# Reading a minibinder interface on a CENP-V/GFA domain

The target, a CENP-V/GFA domain-containing protein from Gammaproteobacteria: MVTGSCICNTIEFEVAGDDFEVVQCHCSKCRRITGSTADAMIVVPRNTLTWIKGLESISTYKSENGGGRSFCGNCGGPLPNEDGDVYWVPAGILNGDYKATVKAHIYVGSKLPWEEIGGSAPQYEENVT

The starting binder, an 85-residue miniprotein: GKKMKEYVVRITFEEKYMKEASKLHEILRKRFKNSYGSSLQKENGMATIEYFPKSELSAEEVKKVVEEIIKEKKLKGLKVEVEEQ

The site centres on a target strand running from Leu49 to Lys53 and the helical Leu55 and Glu56 beyond it, with Glu14, Arg46, Ile58, Glu82 and Tyr87 nearby. The binder meets it mainly through its first helix and second strand.

Every structure and every effect on binding here is a computed estimate, not a measurement. Each variant is compared with the template, the best design so far.

## Glu26 to Leu

Q: Binder Glu26, in the first helix, rests against target Lys53 and near the like-charged Glu56. What would you expect leucine to do to binding?

A: Probably weaken it. The variant has no reliable modelled pose, so the starting template stays. Glutamate's attraction to Lys53 may outweigh any repulsion from Glu56.

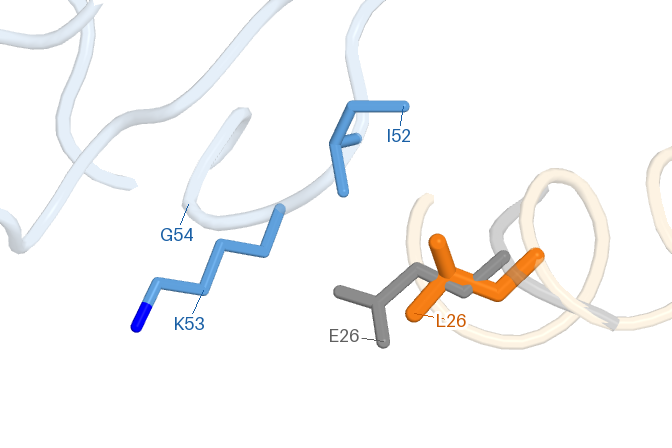
Glu26 to Leu near target Ile52, Lys53 and Gly54, with the old side chain gray, the new one orange and target residues blue. Only one of the repeated predictions is pictured each time, with dashes for its possible hydrogen bonds; the text counts only contacts that most of the models share.

## Gly37 to Phe

Q: Binder Gly37, in the second strand, hydrogen-bonds through its backbone to target Thr50. How does phenylalanine alter the interaction?

A: The predicted interaction is greatly diminished, and the substitution is dropped. No convincing complex forms, perhaps because a ring cannot fit where the backbone approaches the target so closely.

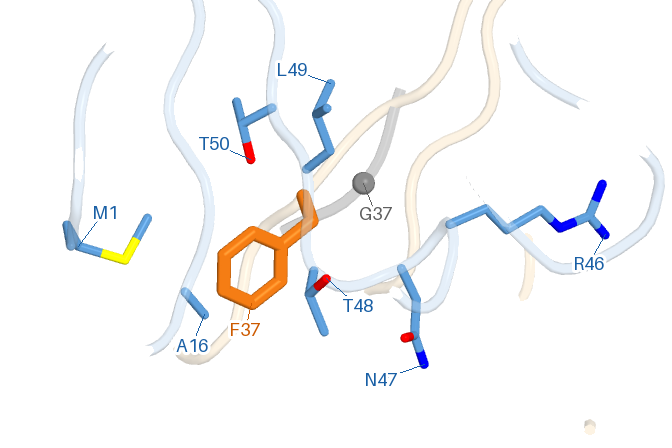
Gly37 to Phe, with target Met1, Ala16 and Arg46 through Thr50.

## Lys42 to Tyr

Q: Further along that strand, binder Lys42 donates a hydrogen bond to the backbone of target Ile58. Is tyrosine likely to strengthen binding?

A: No, it probably weakens it, and lysine stays. The docking becomes uncertain. A stiff ring may be unable to reach the carbonyl as flexible lysine does.

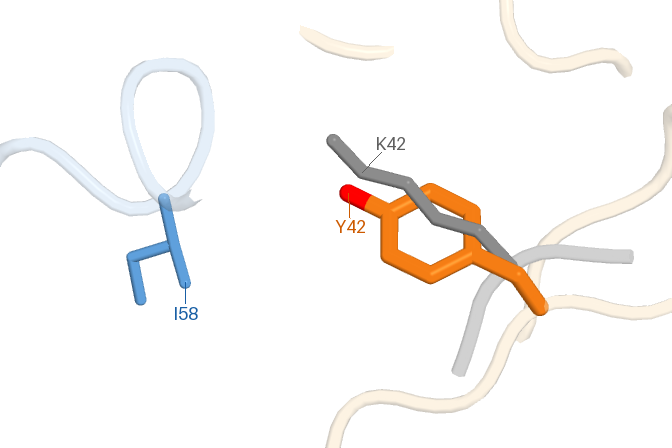
Lys42 to Tyr beside target Ile58.

## Lys19 to Asn and Leu40 to Ile

Q: The binder's helical Lys19 touches target Glu56, while its strand residue Leu40 lies against target Leu55 and Ile58. What should these substitutions do together?

A: Probably little, so neither is kept. Asn19 has no lasting contact, and Ile40 reaches only Leu55. Elsewhere, binder His25 bonds to target Trp51's backbone and binder Glu50 pairs with target Arg46, though near the like-charged Glu82. Binder Arg29 loses its salt bridge to target Glu14, and some packing disappears. Gains and losses may cancel.

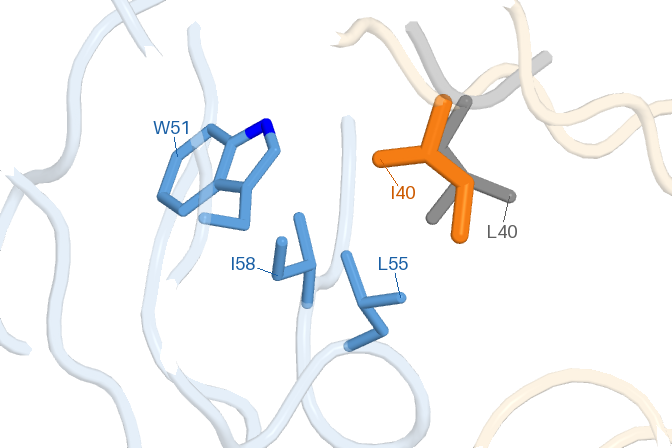
Leu40 to Ile, with target Trp51, Leu55 and Ile58.

## Tyr36 to Gly and Ser38 to Phe

Q: Binder Tyr36 touches target Met1. Binder Ser38 pairs backbones with target Leu49, packs against Trp51, and hydrogen-bonds to Trp51's backbone and to Tyr87. How does replacing both affect the interaction?

A: It is sharply diminished in the prediction, with no dependable pose, and both are discarded. Glycine could loosen the strand and phenylalanine could crowd it, but their effects cannot be separated here.

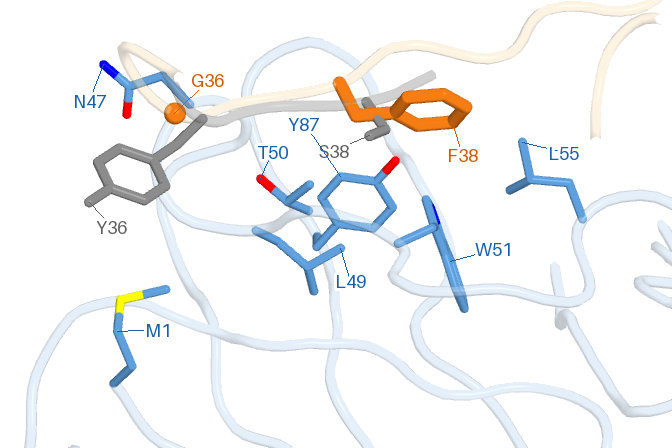
Ser38 to Phe and Tyr36 to Gly, with target residues including Met1, Leu49, Trp51 and Tyr87.

## Met18 to Ala and Lys42 to His

Q: Binder Met18 leans from the helix onto target Glu56, and binder Lys42 bonds to target Ile58's backbone. Is this pair likely to strengthen binding?

A: No, it probably weakens it, and the template stands. The binder's placement is unreliable. Both new side chains are shorter, so either could fall short of its partner.

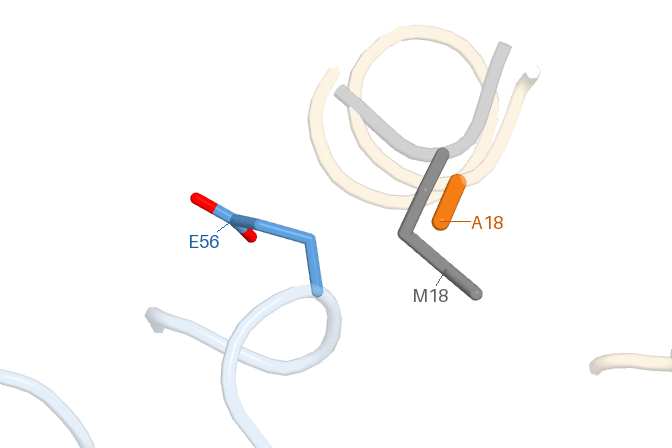
Met18 to Ala beside target Glu56.

## His25 to Tyr

Q: Binder His25, in the helix, sits against target Trp51 and Leu55. What do you expect from tyrosine?

A: Probably stronger binding, and this variant becomes the template. Tyr25 keeps that packing and adds a hydrogen bond to Trp51's backbone, although binder Ser38 stops packing against Trp51. Tyrosine seems to suit a hydrophobic patch with a polar backbone group beside it.

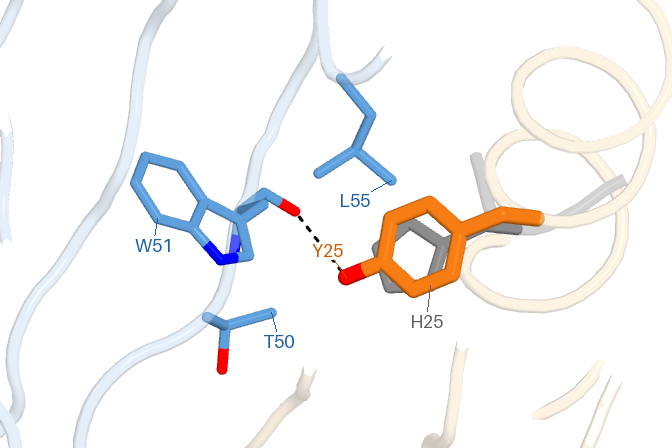
His25 to Tyr, with target Thr50, Trp51 and Leu55.

## Tyr25 to Phe

Q: Binder Tyr25 covers target Trp51 and Leu55 and bonds to Trp51's backbone. How does phenylalanine, which lacks the hydroxyl, change the interaction?

A: The modelled interaction is diminished, so tyrosine remains. Phe25 packs on the same residues but loses the hydrogen bond, and a new bond from binder Ser38 to target Leu49's backbone apparently does not compensate. This points to the hydroxyl as the source of tyrosine's advantage.

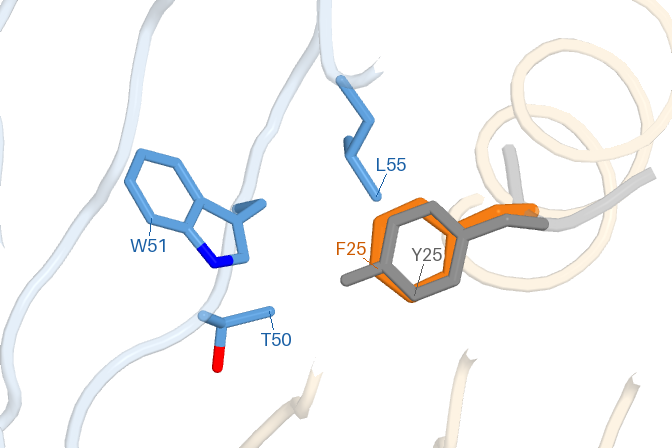
Tyr25 to Phe, with target Thr50, Trp51 and Leu55.

## Lys23 to Glu

Q: Binder Lys23, also in the helix, has no persistent target contact. Is reversing its charge likely to strengthen binding?

A: No, it is probably neutral, and lysine is retained. Glu23 makes no steady contact either, presumably leaving its charge too distant to matter.

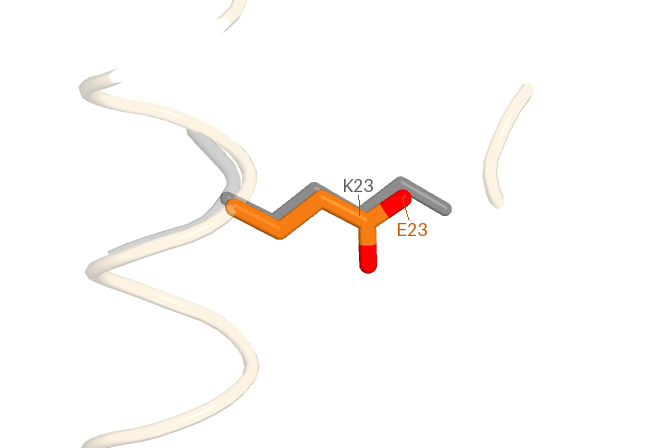
Lys23 to Glu, with no target residue near enough to draw.

## Ser38 to Lys

Q: Binder Ser38 hydrogen-bonds with target Leu49, Trp51 and Tyr87. What would lysine alone do to binding?

A: Probably weaken it severely, so serine stays. No trustworthy pose emerges. A long, charged side chain may be hard to accommodate where the strands meet, and it gives up serine's hydroxyl.

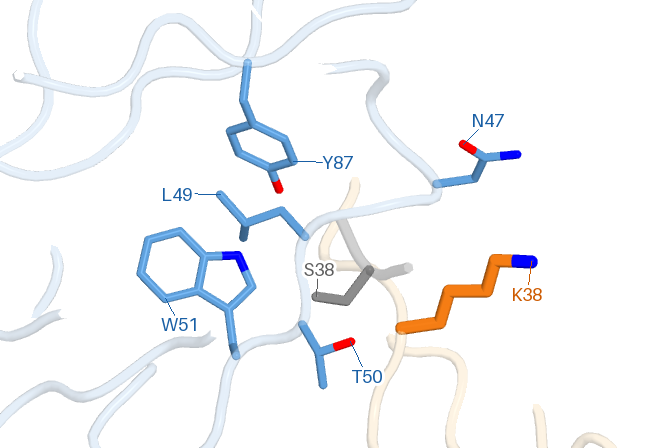
Ser38 to Lys, with target Asn47, Leu49, Thr50, Trp51 and Tyr87.

## Glu26 to Trp and Ile49 to Phe

Q: Binder Glu26 lies against target Lys53, and binder Ile49, in the third strand, touches target Leu55. How do aromatic replacements alter the interaction?

A: The computed interaction is much diminished, and neither is adopted. The complex is left unresolved. Losing the acid beside Lys53 would fit the leucine result, but crowding by either ring is also possible.

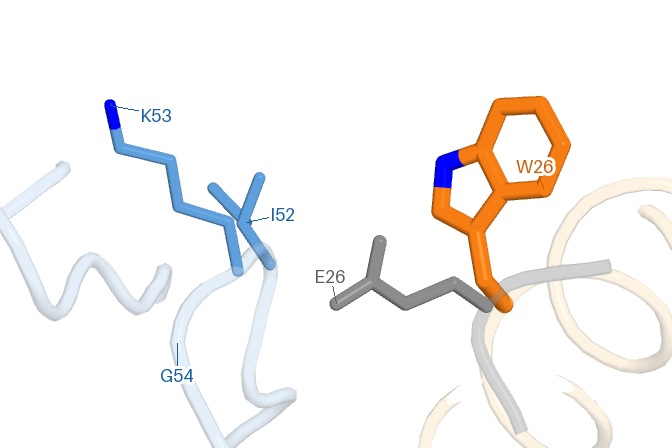
Glu26 to Trp, with target Ile52, Lys53 and Gly54.

## Ser38 to Ala

Q: Binder Ser38 bonds to target Leu49 and Tyr87 through its backbone, and to Trp51 through its side chain. Is alanine likely to strengthen binding?

A: No, it probably weakens it greatly, and the template is unchanged. Again there is no credible pose. Alanine adds no bulk, so the hydroxyl, missing from every replacement so far, looks essential.

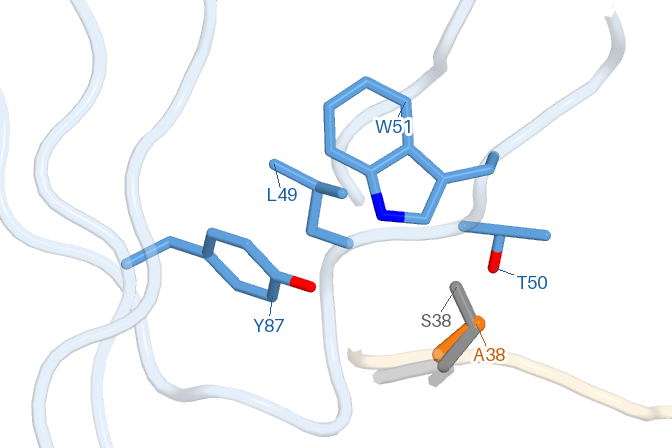
Ser38 to Ala, with target Leu49, Thr50, Trp51 and Tyr87.

## Leu40 to Ile

Q: In this template, binder Leu40 contacts target Leu55 and Ile58, and its backbone bonds to Glu82. What would you expect from isoleucine on its own?

A: Probably little change, and leucine stays. Ile40 retains only Leu55, while binder Ser22 stops packing against target Glu56. Hydrophobic cover for Leu55 may be enough here.

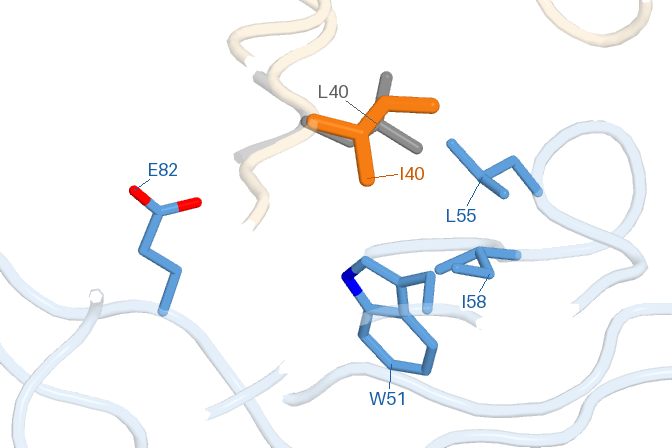
Leu40 to Ile, with target Trp51, Leu55, Ile58 and Glu82.

## Ser39 to Ala

Q: Binder Ser39, in the second strand, hydrogen-bonds to target Glu82. How does alanine affect the interaction?

A: The predicted interaction is diminished, so serine is kept. Ala39 only grazes Glu82 and Tyr87, and binder Leu40 also loses its bond to Glu82. Leaving that acid without these partners probably costs more than a new contact between binder Tyr36 and target Ala16 returns.

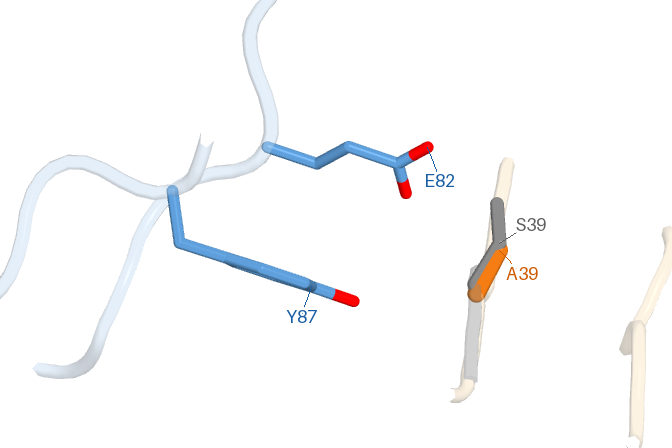
Ser39 to Ala, with target Glu82 and Tyr87.

## Arg29 to Gln

Q: The binder's helical Arg29 now just rests on target Ile52. Is glutamine likely to strengthen binding?

A: No, it is probably neutral, and it is not carried forward. Gln29 keeps the Ile52 contact and adds a hydrogen bond to target Trp51's backbone. The positive charge seems dispensable, and an extra bond need not bring a gain.

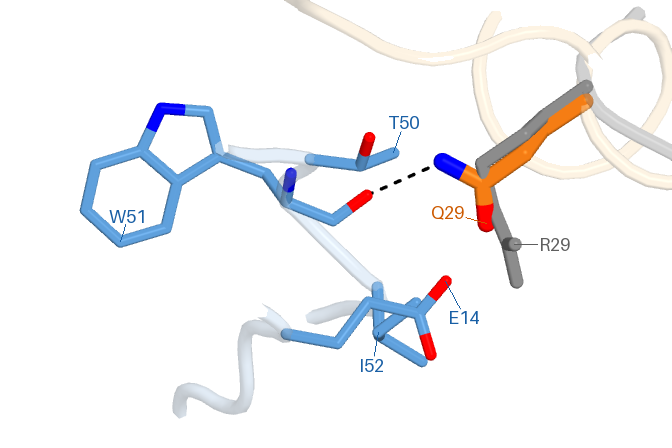
Arg29 to Gln, with target Glu14, Thr50, Trp51 and Ile52.

## Phe52 to Arg

Q: Binder Phe52, in the third strand, only brushes target Arg46. What should arginine do to binding?

A: Probably strengthen it greatly, and this variant becomes the template. Arg52 sits near the like-charged Arg46, which does not explain the gain. Elsewhere, binder Ser35 bonds to target Thr50 and joins binder Ser38 in packing against it, while binder Ser39 and Leu40 lose their bonds to target Glu82. A shift toward Thr50 may be responsible.

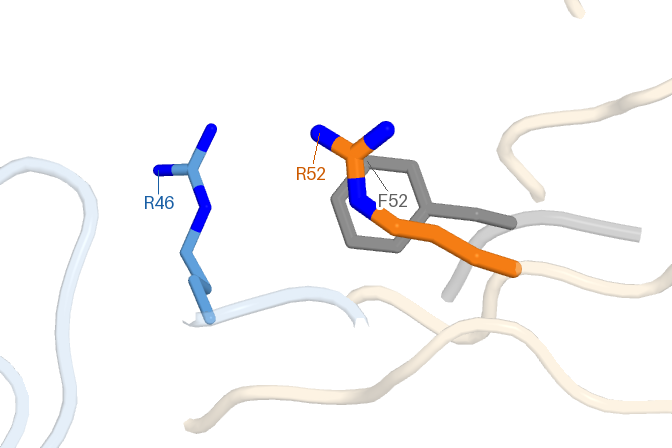
Phe52 to Arg beside target Arg46.

## Ser35 to Phe and Ser38 to Glu

Q: Binder Ser35, in a loop, bonds to and touches target Thr50. Binder Ser38 also touches Thr50, while bonding to Leu49, Trp51 and Tyr87. How does replacing both alter the interaction?

A: It is heavily diminished in the prediction, and both serines stay. No settled pose remains. Losing Ser38's hydroxyl could suffice, so Phe35 cannot be judged separately.

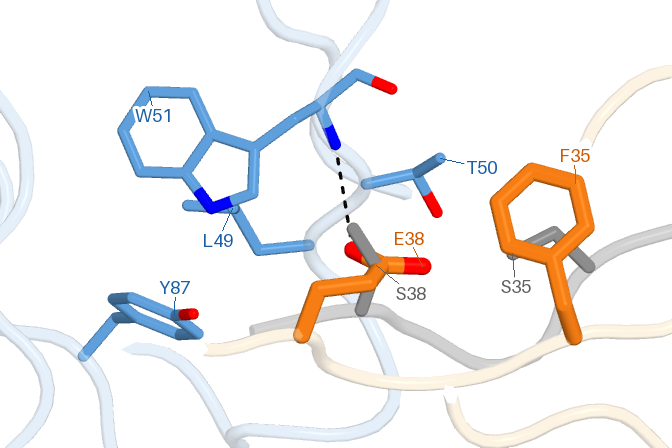
Ser38 to Glu and Ser35 to Phe, with target Leu49, Thr50, Trp51 and Tyr87.

## Arg29 to Tyr and Gln41 to Lys

Q: Binder Arg29 rests on target Ile52, and binder Gln41, in the second strand, hydrogen-bonds to target Glu82. Is this pair likely to strengthen binding?

A: Yes, likely, and both enter the template. Tyr29 spreads across target Glu14, Thr50 and Ile52 and bonds to Glu14. Lys41 has no stable contact, and binder Ser35 stops packing against Thr50. The ring's broader coverage is a plausible cause, but neither substitution is tested alone.

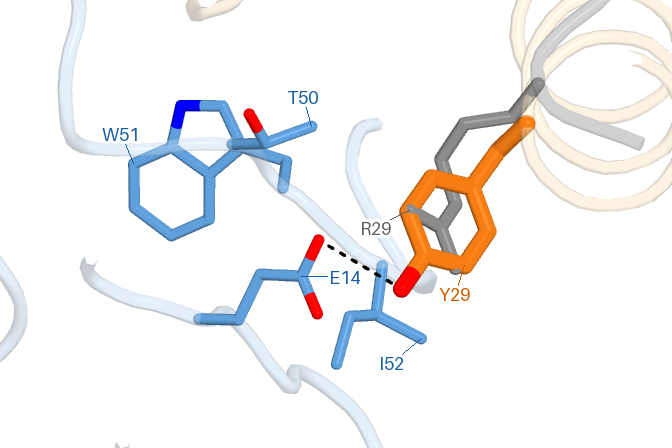
Arg29 to Tyr, with target Glu14, Thr50, Trp51 and Ile52.

## What this target wants from a binder

The best design overall carries His25 to Tyr, Arg29 to Tyr, Gln41 to Lys and Phe52 to Arg. It has a confidently modelled interface and is predicted to bind far better than the start.

Its sequence: GKKMKEYVVRITFEEKYMKEASKLYEILYKRFKNSYGSSLKKENGMATIEYRPKSELSAEEVKKVVEEIIKEKKLKGLKVEVEEQ

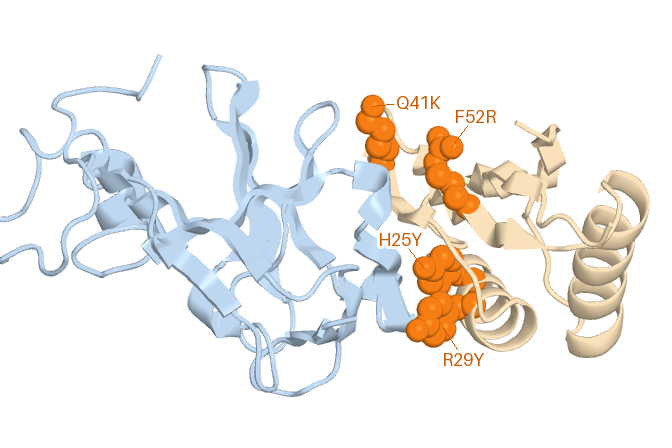
The final complex, with the target pale blue, the binder pale orange and side chains that differ from the start as orange spheres.

The predictions favor a binder strand held close to target Leu49 through Trp51, with glycine at binder position 37 and a small hydroxyl-bearing serine at 38. On the helix, they favor Tyr25 covering target Trp51 and Leu55 while bonding to the backbone, and Glu26 beside target Lys53. Tyr29 appears to suit target Glu14, Thr50 and Ile52, though its credit is shared with Lys41. Binder Arg52 is strongly favored over phenylalanine, for unclear reasons.

Around this core, binder Met18 and Ser22 meet target Glu56, Ser35 bonds to target Thr50, and Ile49 touches target Leu55. Binder Ser39 and Lys42 fare better than their replacements, although their early bonds are absent from the final model. Binder positions 23 and 40 tolerate the substitutions tried.

The predictions argue against bulk at binder position 37, any tested replacement of Ser38, hydrophobic side chains at 26, and removing the hydroxyl at 25 or 39.